The target is glutathione S-transferase from Amphimedon queenslandica.

Target sequence: MSEYKLYYFNGKGRAEAIRLLFAYKGIKYEDIRLQGEKWTEFKPQTPFGSMPVLEEGGKKLAGSLVVLRYLGEKFGLAGSNAWENAQIASISDFTNDFLTEAIKLHFEKDETKKAELQKRMQEELVPKYLGKLNELATDGYLFGNSFTWVDFQLFHMFQGMDEKFPGVKGMFPNLDKLKANVEANENVAKWLKERPETPF

Starting binder: SGPTPKQLKEYNAVIDELAEEVHKEHPYLTKEIIKFSFQREADFAHKRNPGVTGDDLRKVLKGVTPDEIEANLYF

In silico complex, binder last:
Amino acid sequence: MSEYKLYYFNGKGRAEAIRLLFAYKGIKYEDIRLQGEKWTEFKPQTPFGSMPVLEEGGKKLAGSLVVLRYLGEKFGLAGSNAWENAQIASISDFTNDFLTEAIKLHFEKDETKKAELQKRMQEELVPKYLGKLNELATDGYLFGNSFTWVDFQLFHMFQGMDEKFPGVKGMFPNLDKLKANVEANENVAKWLKERPETPF
Amino acid sequence: SGPTPKQLKEYNAVIDELAEEVHKEHPYLTKEIIKFSFQREADFAHKRNPGVTGDDLRKVLKGVTPDEIEANLYF
Repeated sequence: MSEYKLYYFNGKGRAEAIRLLFAYKGIKYEDIRLQGEKWTEFKPQTPFGSMPVLEEGGKKLAGSLVVLRYLGEKFGLAGSNAWENAQIASISDFTNDFLTEAIKLHFEKDETKKAELQKRMQEELVPKYLGKLNELATDGYLFGNSFTWVDFQLFHMFQGMDEKFPGVKGMFPNLDKLKANVEANENVAKWLKERPETPF
Repeated sequence: SGPTPKQLKEYNAVIDELAEEVHKEHPYLTKEIIKFSFQREADFAHKRNPGVTGDDLRKVLKGVTPDEIEANLYF
């Protein structure tokens, strides 16, 4: 019987890494997708006015990466001690910093500055962040020799990188291997095939 | 297949109009961000139903909250 409800919009976004972890572990959950007025009605029940939100035993936990880490540590997709778990979270923080930089491009109104940011992204930030993550991802795992929760965070982010930055294709072979390792899991492969099509 | 030239004109007119309304109400969202999110909604609506009109799209987009527009920025 499922003890988990995951609340998000009808999209992949910040919830998808959590869904991938659930799929990988074969854990049943209610995949609750809220839009429009249903979100507006639910919003006051969330800890911080945002989604995703995990509900477990009637208690709500907010923060996409917080939820991902919580489940990873609970289900054995984490380090062996506090130091290793901090190292995994550090990789997650670094990965999220890149996402934050990529999103800034969408907020820039000045077309000259936007072009400069786009050039900086492609020539400096993409190689810096993905290059370092590629170095860490020996054998296709960001930490150690088996999956940890941060691998699902990166997989989801990296899956869309070729579309956003066409020049990155083939530049990061260890990240390609990580992608292949995640896709090769039977439960994940089934989820990827069966998951809803969404606007995002 | 993709939208006809007439459909594209209809979709773009609706997107431009509603993005302006959202931007005025929520200035922290640029028109470009809102149009990006609305374009993804339009593409999806058309893929599911190639007969989607500008009026149909208007109903879809008026239901999109600012929080959903922001969520659309994430991978």

Every verdict on binding here comes from scoring the interface of a predicted structure, so structures and outcomes alike are computed, not measured.

## Step 1

Q: With the starting binder as the reference, what does changing it by F36Y/F44H/Y74Q/F75N do?

A: The variant scores far below the reference and has no reliable placement on the target. In the reference, binder F36 rests on target H106 and binder F44 on target E197, T198 and P199. Binder Y74 and F75 cover a largely nonpolar target patch that includes L99, I103, M157 and M161. Two polar amides probably suit that patch poorly, though no single change is isolated.

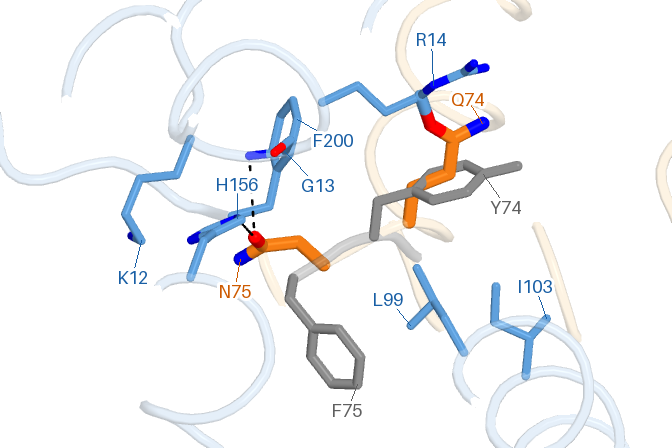
Binder changes F75N and Y74Q near target R14, L99, I103 and H156, with old side chains gray, new ones orange and target residues blue. Throughout, dashed lines are the polar contacts of just the one model drawn; only those that persist from model to model count as bonds in the text.

## Step 2

Q: How does R40Y/A71F compare with the reference?

A: It is predicted to bind far worse, and its position is uncertain. Binder R40 ordinarily hydrogen-bonds to the backbone of target P199 and touches target F200, while binder A71 sits against target F9 and F200. Phenylalanine may be too large for alanine's space, and losing the arginine could also contribute.

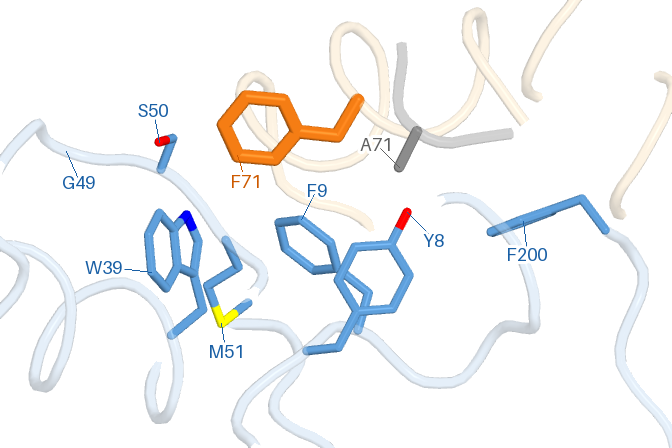
Binder change A71F among target Y8, F9, W39 and F200.

## Step 3

Q: What follows from D67M/L73I?

A: The design falls far below the reference, with no dependable complex to inspect. Binder D67 in the reference lies against target W39, hydrogen-bonds to it and forms a salt bridge with target K43. Methionine cannot reproduce those polar links, a plausible cost. Isoleucine also reshapes the binder side chain facing target H106 and F107.

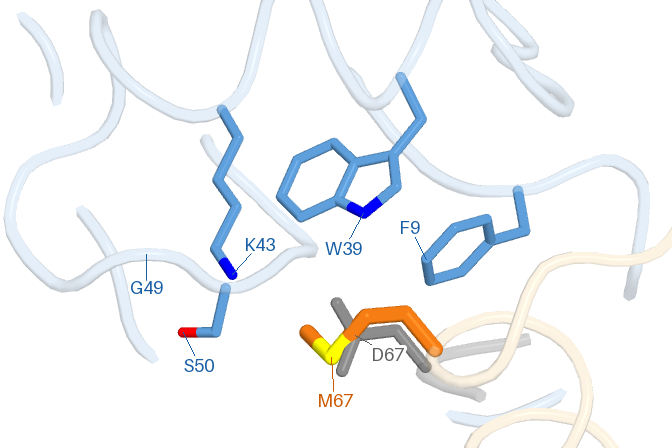
Binder change D67M beside target F9, W39 and K43.

## Step 4

Q: Where does D67F/N72G rank?

A: It ranks far below the reference and cannot be placed with confidence. Phenylalanine removes the binder carboxylate serving target W39 and K43. Glycine removes a side chain that meets target F200 and may loosen the binder's fourth helix. Either change could be responsible.

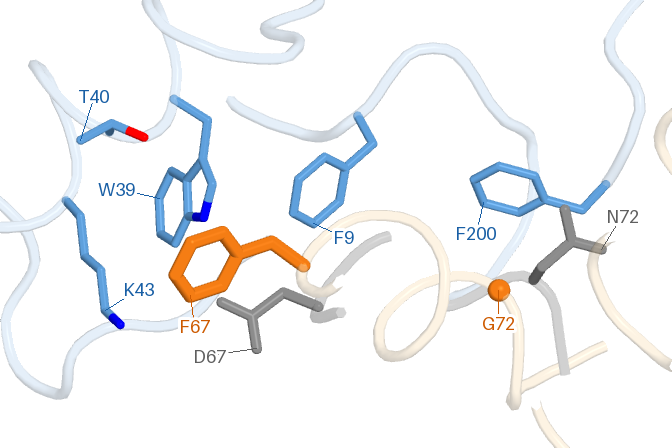
Binder changes D67F and N72G with target F9, W39, K43 and F200.

## Step 5

Q: What is the effect of I33N/D67F/A71Y/L73S?

A: Predicted binding is far worse, and no trustworthy arrangement emerges. Binder I33 and L73, which both lean on target H106 and F107 in the reference, become polar. The binder also loses its charge at position 67 and gains bulk at 71, so lost nonpolar contact, lost charge pairing and crowding are all possible causes.

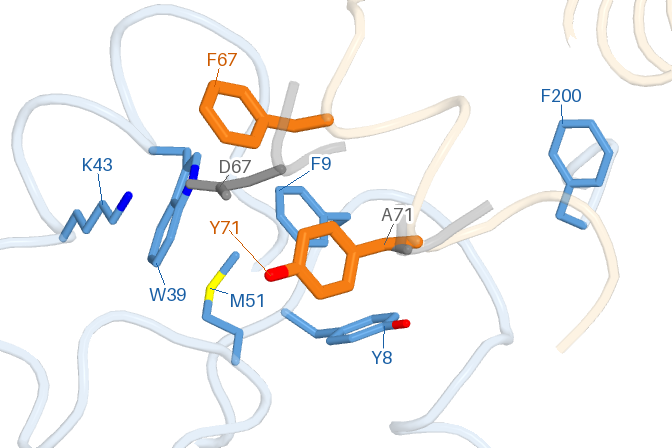
Binder changes A71Y and D67F near target F9, W39, K43 and F200.

## Step 6

Q: How does N72S fare on its own?

A: It scores above the reference and is carried forward as the new one. Asparagine and serine both contact target F200 from the binder's fourth helix, so the contacts do not explain the gain.

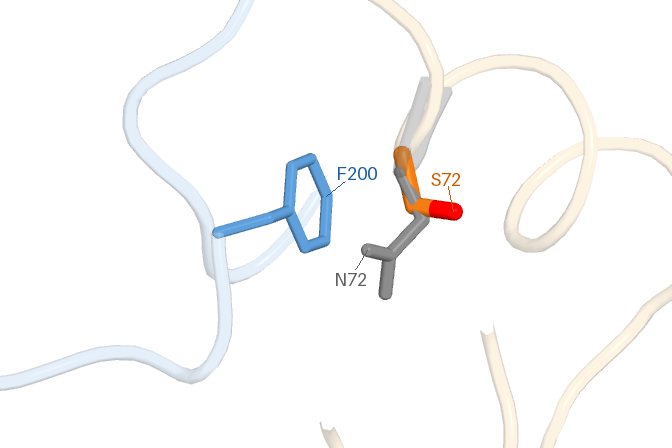
Binder change N72S next to target F200.

## Step 7

Q: What does Y74R do?

A: It scores about level with the reference, which stays. Like the tyrosine, binder R74 lies against target R14 and I103, but it gives up target L99 and brings a positive charge close to target R14. Binder E68 also loses its links to target Q35 and G36 while reaching target F200, and binder F75 leaves target M161. An aromatic ring thus seems dispensable at binder position 74.

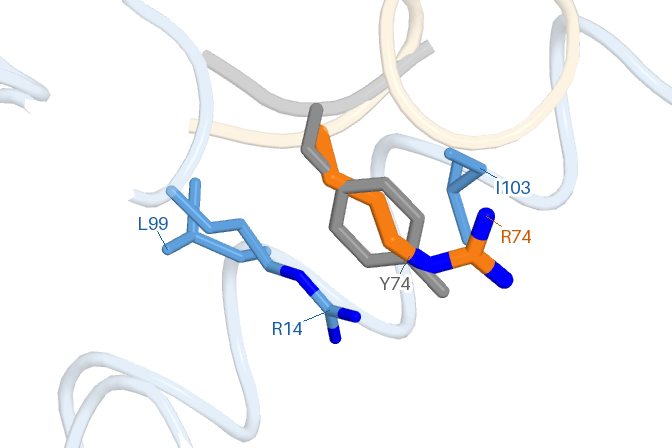
Binder change Y74R with target R14, L99 and I103.

## Step 8

Q: How does the binder respond to F44D/E68T/L73I/Y74R?

A: It is predicted to bind far worse, with its placement unresolved. Y74R alone makes little difference, which points to the other changes or their combination. Aspartate puts a negative charge where binder F44 meets target E197. Threonine may be too short to replace binder E68 against target F9, Q35 and G36, and isoleucine may fit differently against target F107.

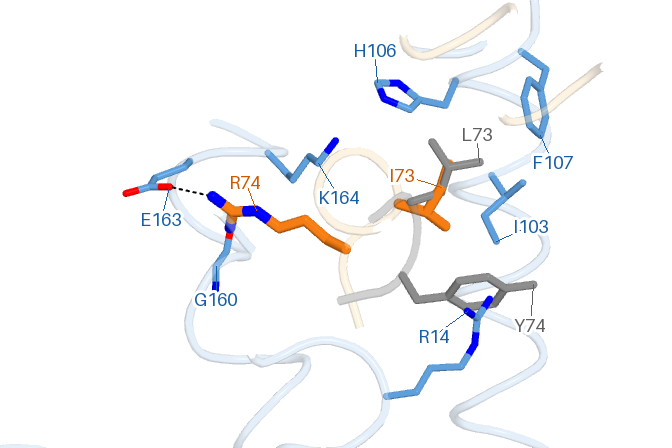
Binder changes Y74R and L73I near target R14, I103, H106 and F107.

## Step 9

Q: Where does I33T/F44R/Y74D/F75W land?

A: It lands below the reference, despite new polar links. Binder T33 and R44 hydrogen-bond to the target backbone at H106 and E197, respectively, and binder D74 forms a salt bridge with target R14. However, binder position 33 stops packing against target H106 and F107, position 74 loses target L99 and I103, and position 75 loses target M161. The new bonds apparently do not repay the lost packing.

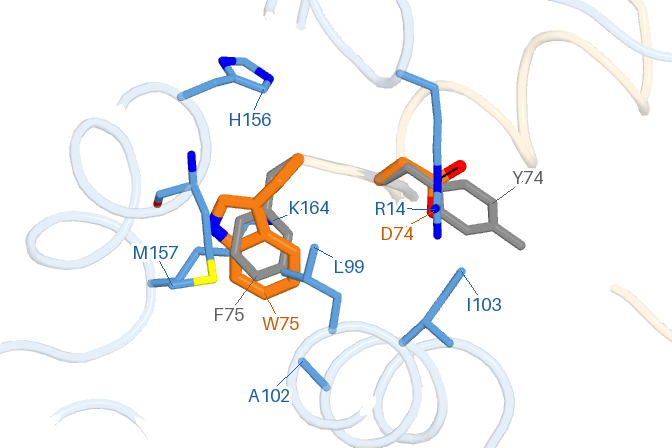
Binder changes F75W and Y74D among target R14, L99, I103, M157 and K164.

## Step 10

Q: What comes of E32D?

A: Predicted binding is essentially unchanged, and the reference keeps E32. The shorter acid preserves both the salt bridge to target K114 and the nearness to like-charged target E111, which may explain the tie. Binder R40 picks up a hydrogen bond to the backbone of target P199, with no evident net benefit.

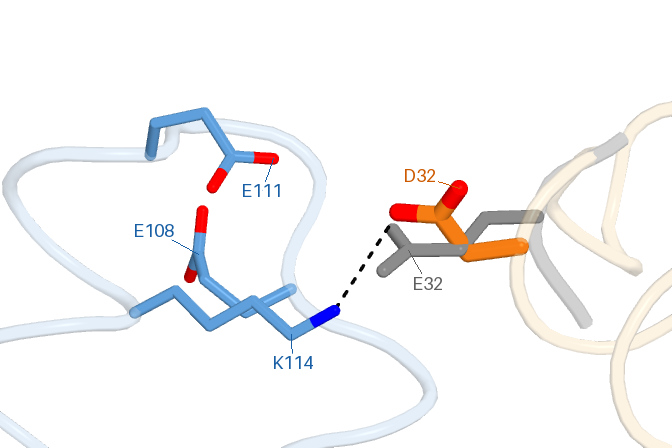
Binder change E32D beside target E108, E111 and K114.

## Step 11

Q: How does D67F/S72W score?

A: It scores far below the reference and yields no convincing bound structure. The binder again lacks the aspartate that engages target W39 and K43, and tryptophan may crowd target F200. The recurring losses suggest that binder D67 matters, although another change accompanies its replacement each time.

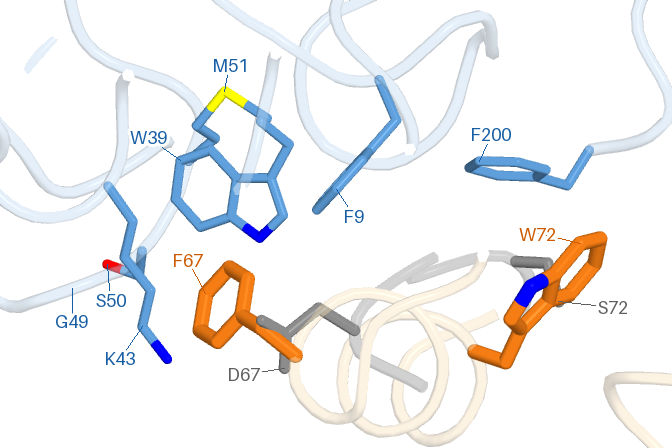
Binder changes D67F and S72W with target F9, W39, K43 and F200.

## Step 12

Q: What happens with G63H/F75Y?

A: The variant roughly ties with the reference, and neither change is kept. Binder position 63 only grazes target G36 with either residue. Binder Y75 adds a hydrogen bond to target K164 and retains target L99 and M161, but loses target A102 and M157. The polar gain may offset the reduced packing.

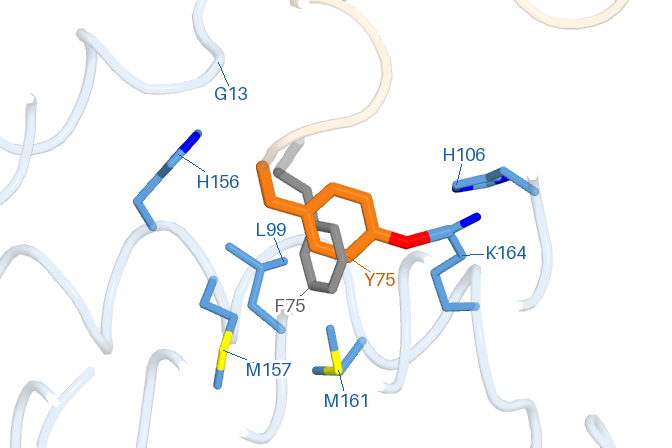
Binder change F75Y near target L99, M157, M161 and K164.

## Step 13

Q: How does R40K/S72H stand against the reference?

A: It is predicted to bind better and becomes the reference. Binder K40, like the arginine it replaces, only brushes target P199 and F200. Binder H72 meets target F200 as serine does. These similar contacts leave the gain unexplained, and neither change can be credited separately.

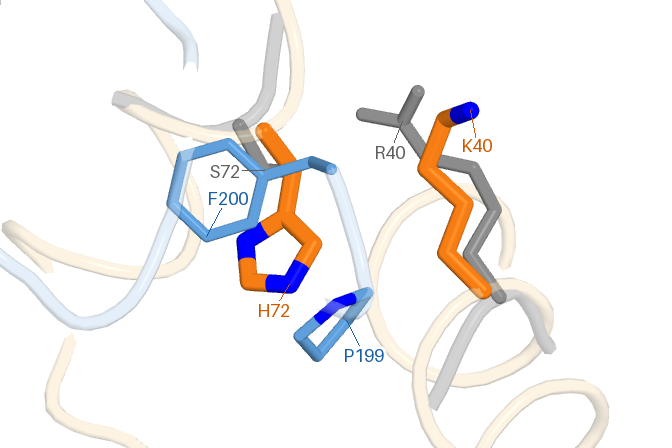
Binder changes R40K and S72H beside target P199 and F200.

## Step 14

Q: What is the result of I33V/E41W/F44H/H72S?

A: The design scores above the reference, and all four changes carry forward. Where binder E41 touches only target P199, binder W41 covers target F200 too. The other positions keep their partners: binder V33 has target H106 and F107, binder H44 has target E197 through P199, and the restored binder S72 has target F200. A broad ring against proline and phenylalanine is a plausible benefit, but E41W is not tested alone.

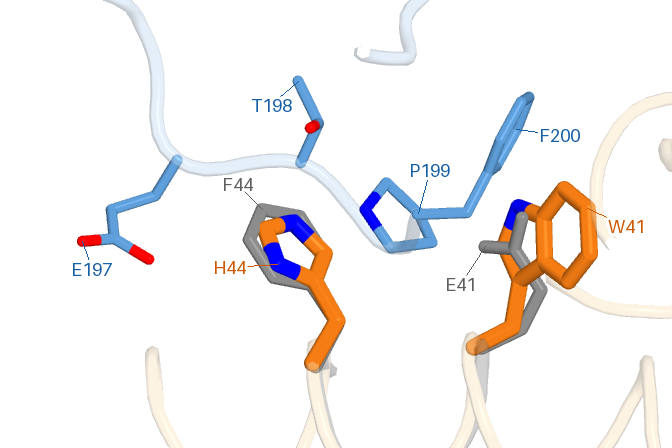
Binder changes F44H and E41W along target E197, T198, P199 and F200.

## Step 15

Q: How does W41V/H44R/D67Y/Y74V fare?

A: It is expected to bind far worse than the reference, and its bound position is doubtful. Small valines replace binder W41, which spans target P199 and F200, and binder Y74, which spans target R14, L99 and I103. Tyrosine cannot keep binder D67's salt bridge to target K43. These losses may add up, while the share due to H44R is unknown.

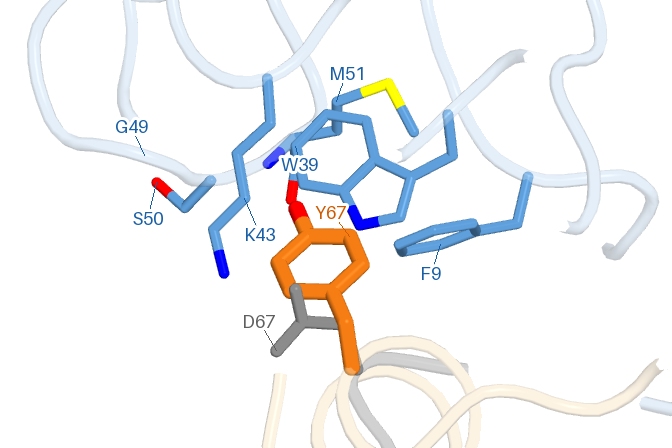
Binder change D67Y, overlaid on the reference pose, near target F9, W39 and K43.

## Step 16

Q: What does E32H do to the ranking?

A: It scores on a par with the reference and is not adopted. Binder E32 has no consistent target partner in this reference, whereas binder H32 rests against target K114 and hydrogen-bonds to it. Together with E32D, this suggests that contact here contributes little.

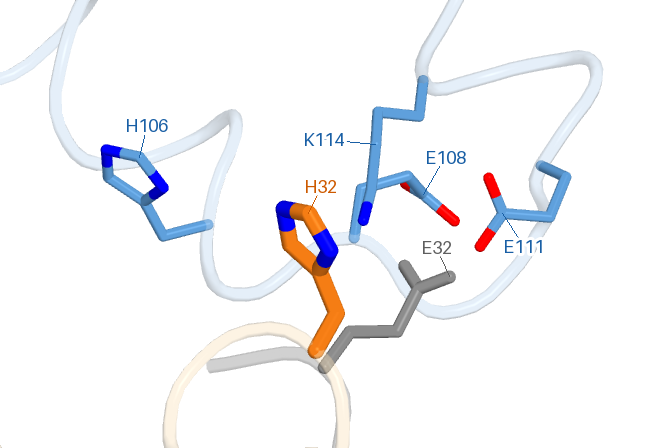
Binder change E32H with target H106, E108, E111 and K114.

## Step 17

Q: Where does F36T rank?

A: It is predicted to bind about as well as the reference, which is retained. Threonine only skims target H106, where binder F36 makes fuller contact. Elsewhere, binder K47 gains packing against target E197 and binder Y74 loses target L99. The ring at binder position 36 appears optional.

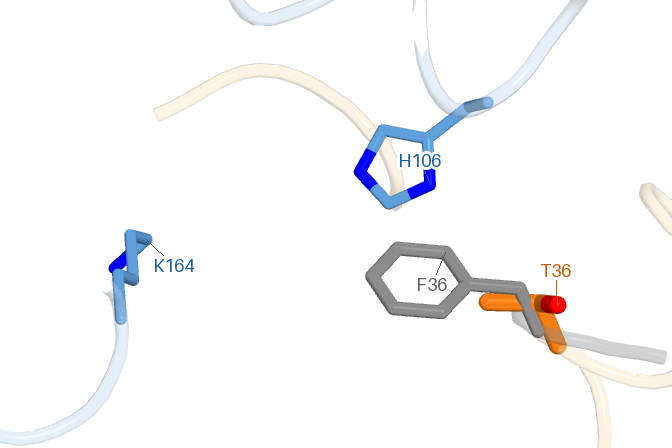
Binder change F36T near target H106 and K164.

## What the target wants

The best design is that of step 14. It carries I33V/R40K/E41W/F44H/N72S relative to the starting binder, scores far above it and has a confidently predicted interface.

Final binder: SGPTPKQLKEYNAVIDELAEEVHKEHPYLTKEVIKFSFQKWADHAHKRNPGVTGDDLRKVLKGVTPDEIEASLYF

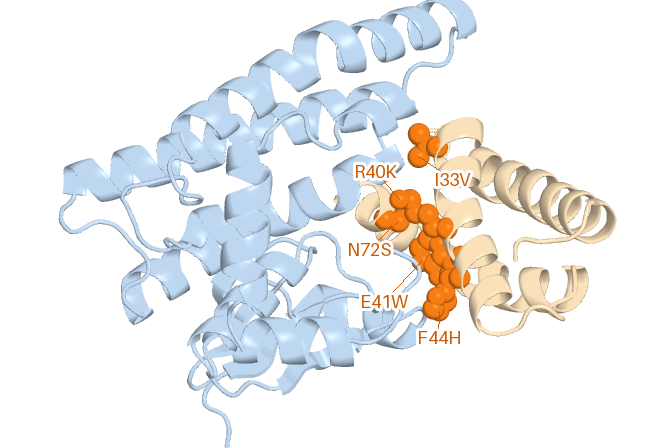
The whole final complex, with the target pale blue, the binder pale orange and side chains that differ from the start as orange spheres.

In the binder's fourth helix, the predictions favor aspartate at 67 for target W39 and K43, glutamate at 68 for target F9 and G36, a small alanine at 71 against target F9 and F200, and leucine at 73 on target F107. These preferences are inferred from combined changes. At binder position 72, serine scores above asparagine in a direct comparison, and histidine is also accommodated.

In the binder's second helix, the favored design has a nonpolar side chain at 33 for target H106 and F107, tryptophan at 41 over target P199 and F200, and a ring at 44 along target E197 through P199, with lysine at 40. The binder's tail does best with large side chains: tyrosine or arginine at 74 against target R14 and I103, and phenylalanine or tyrosine at 75 against target L99, M161 and K164. Binder positions 32, 36 and 63 show some latitude.

The predictions disfavor combinations that replace binder D67 or L73, put an aromatic ring at binder position 71, or trade nonpolar packing for polar groups at several sites together. An added hydrogen bond or salt bridge is not, by itself, a sign of better predicted binding.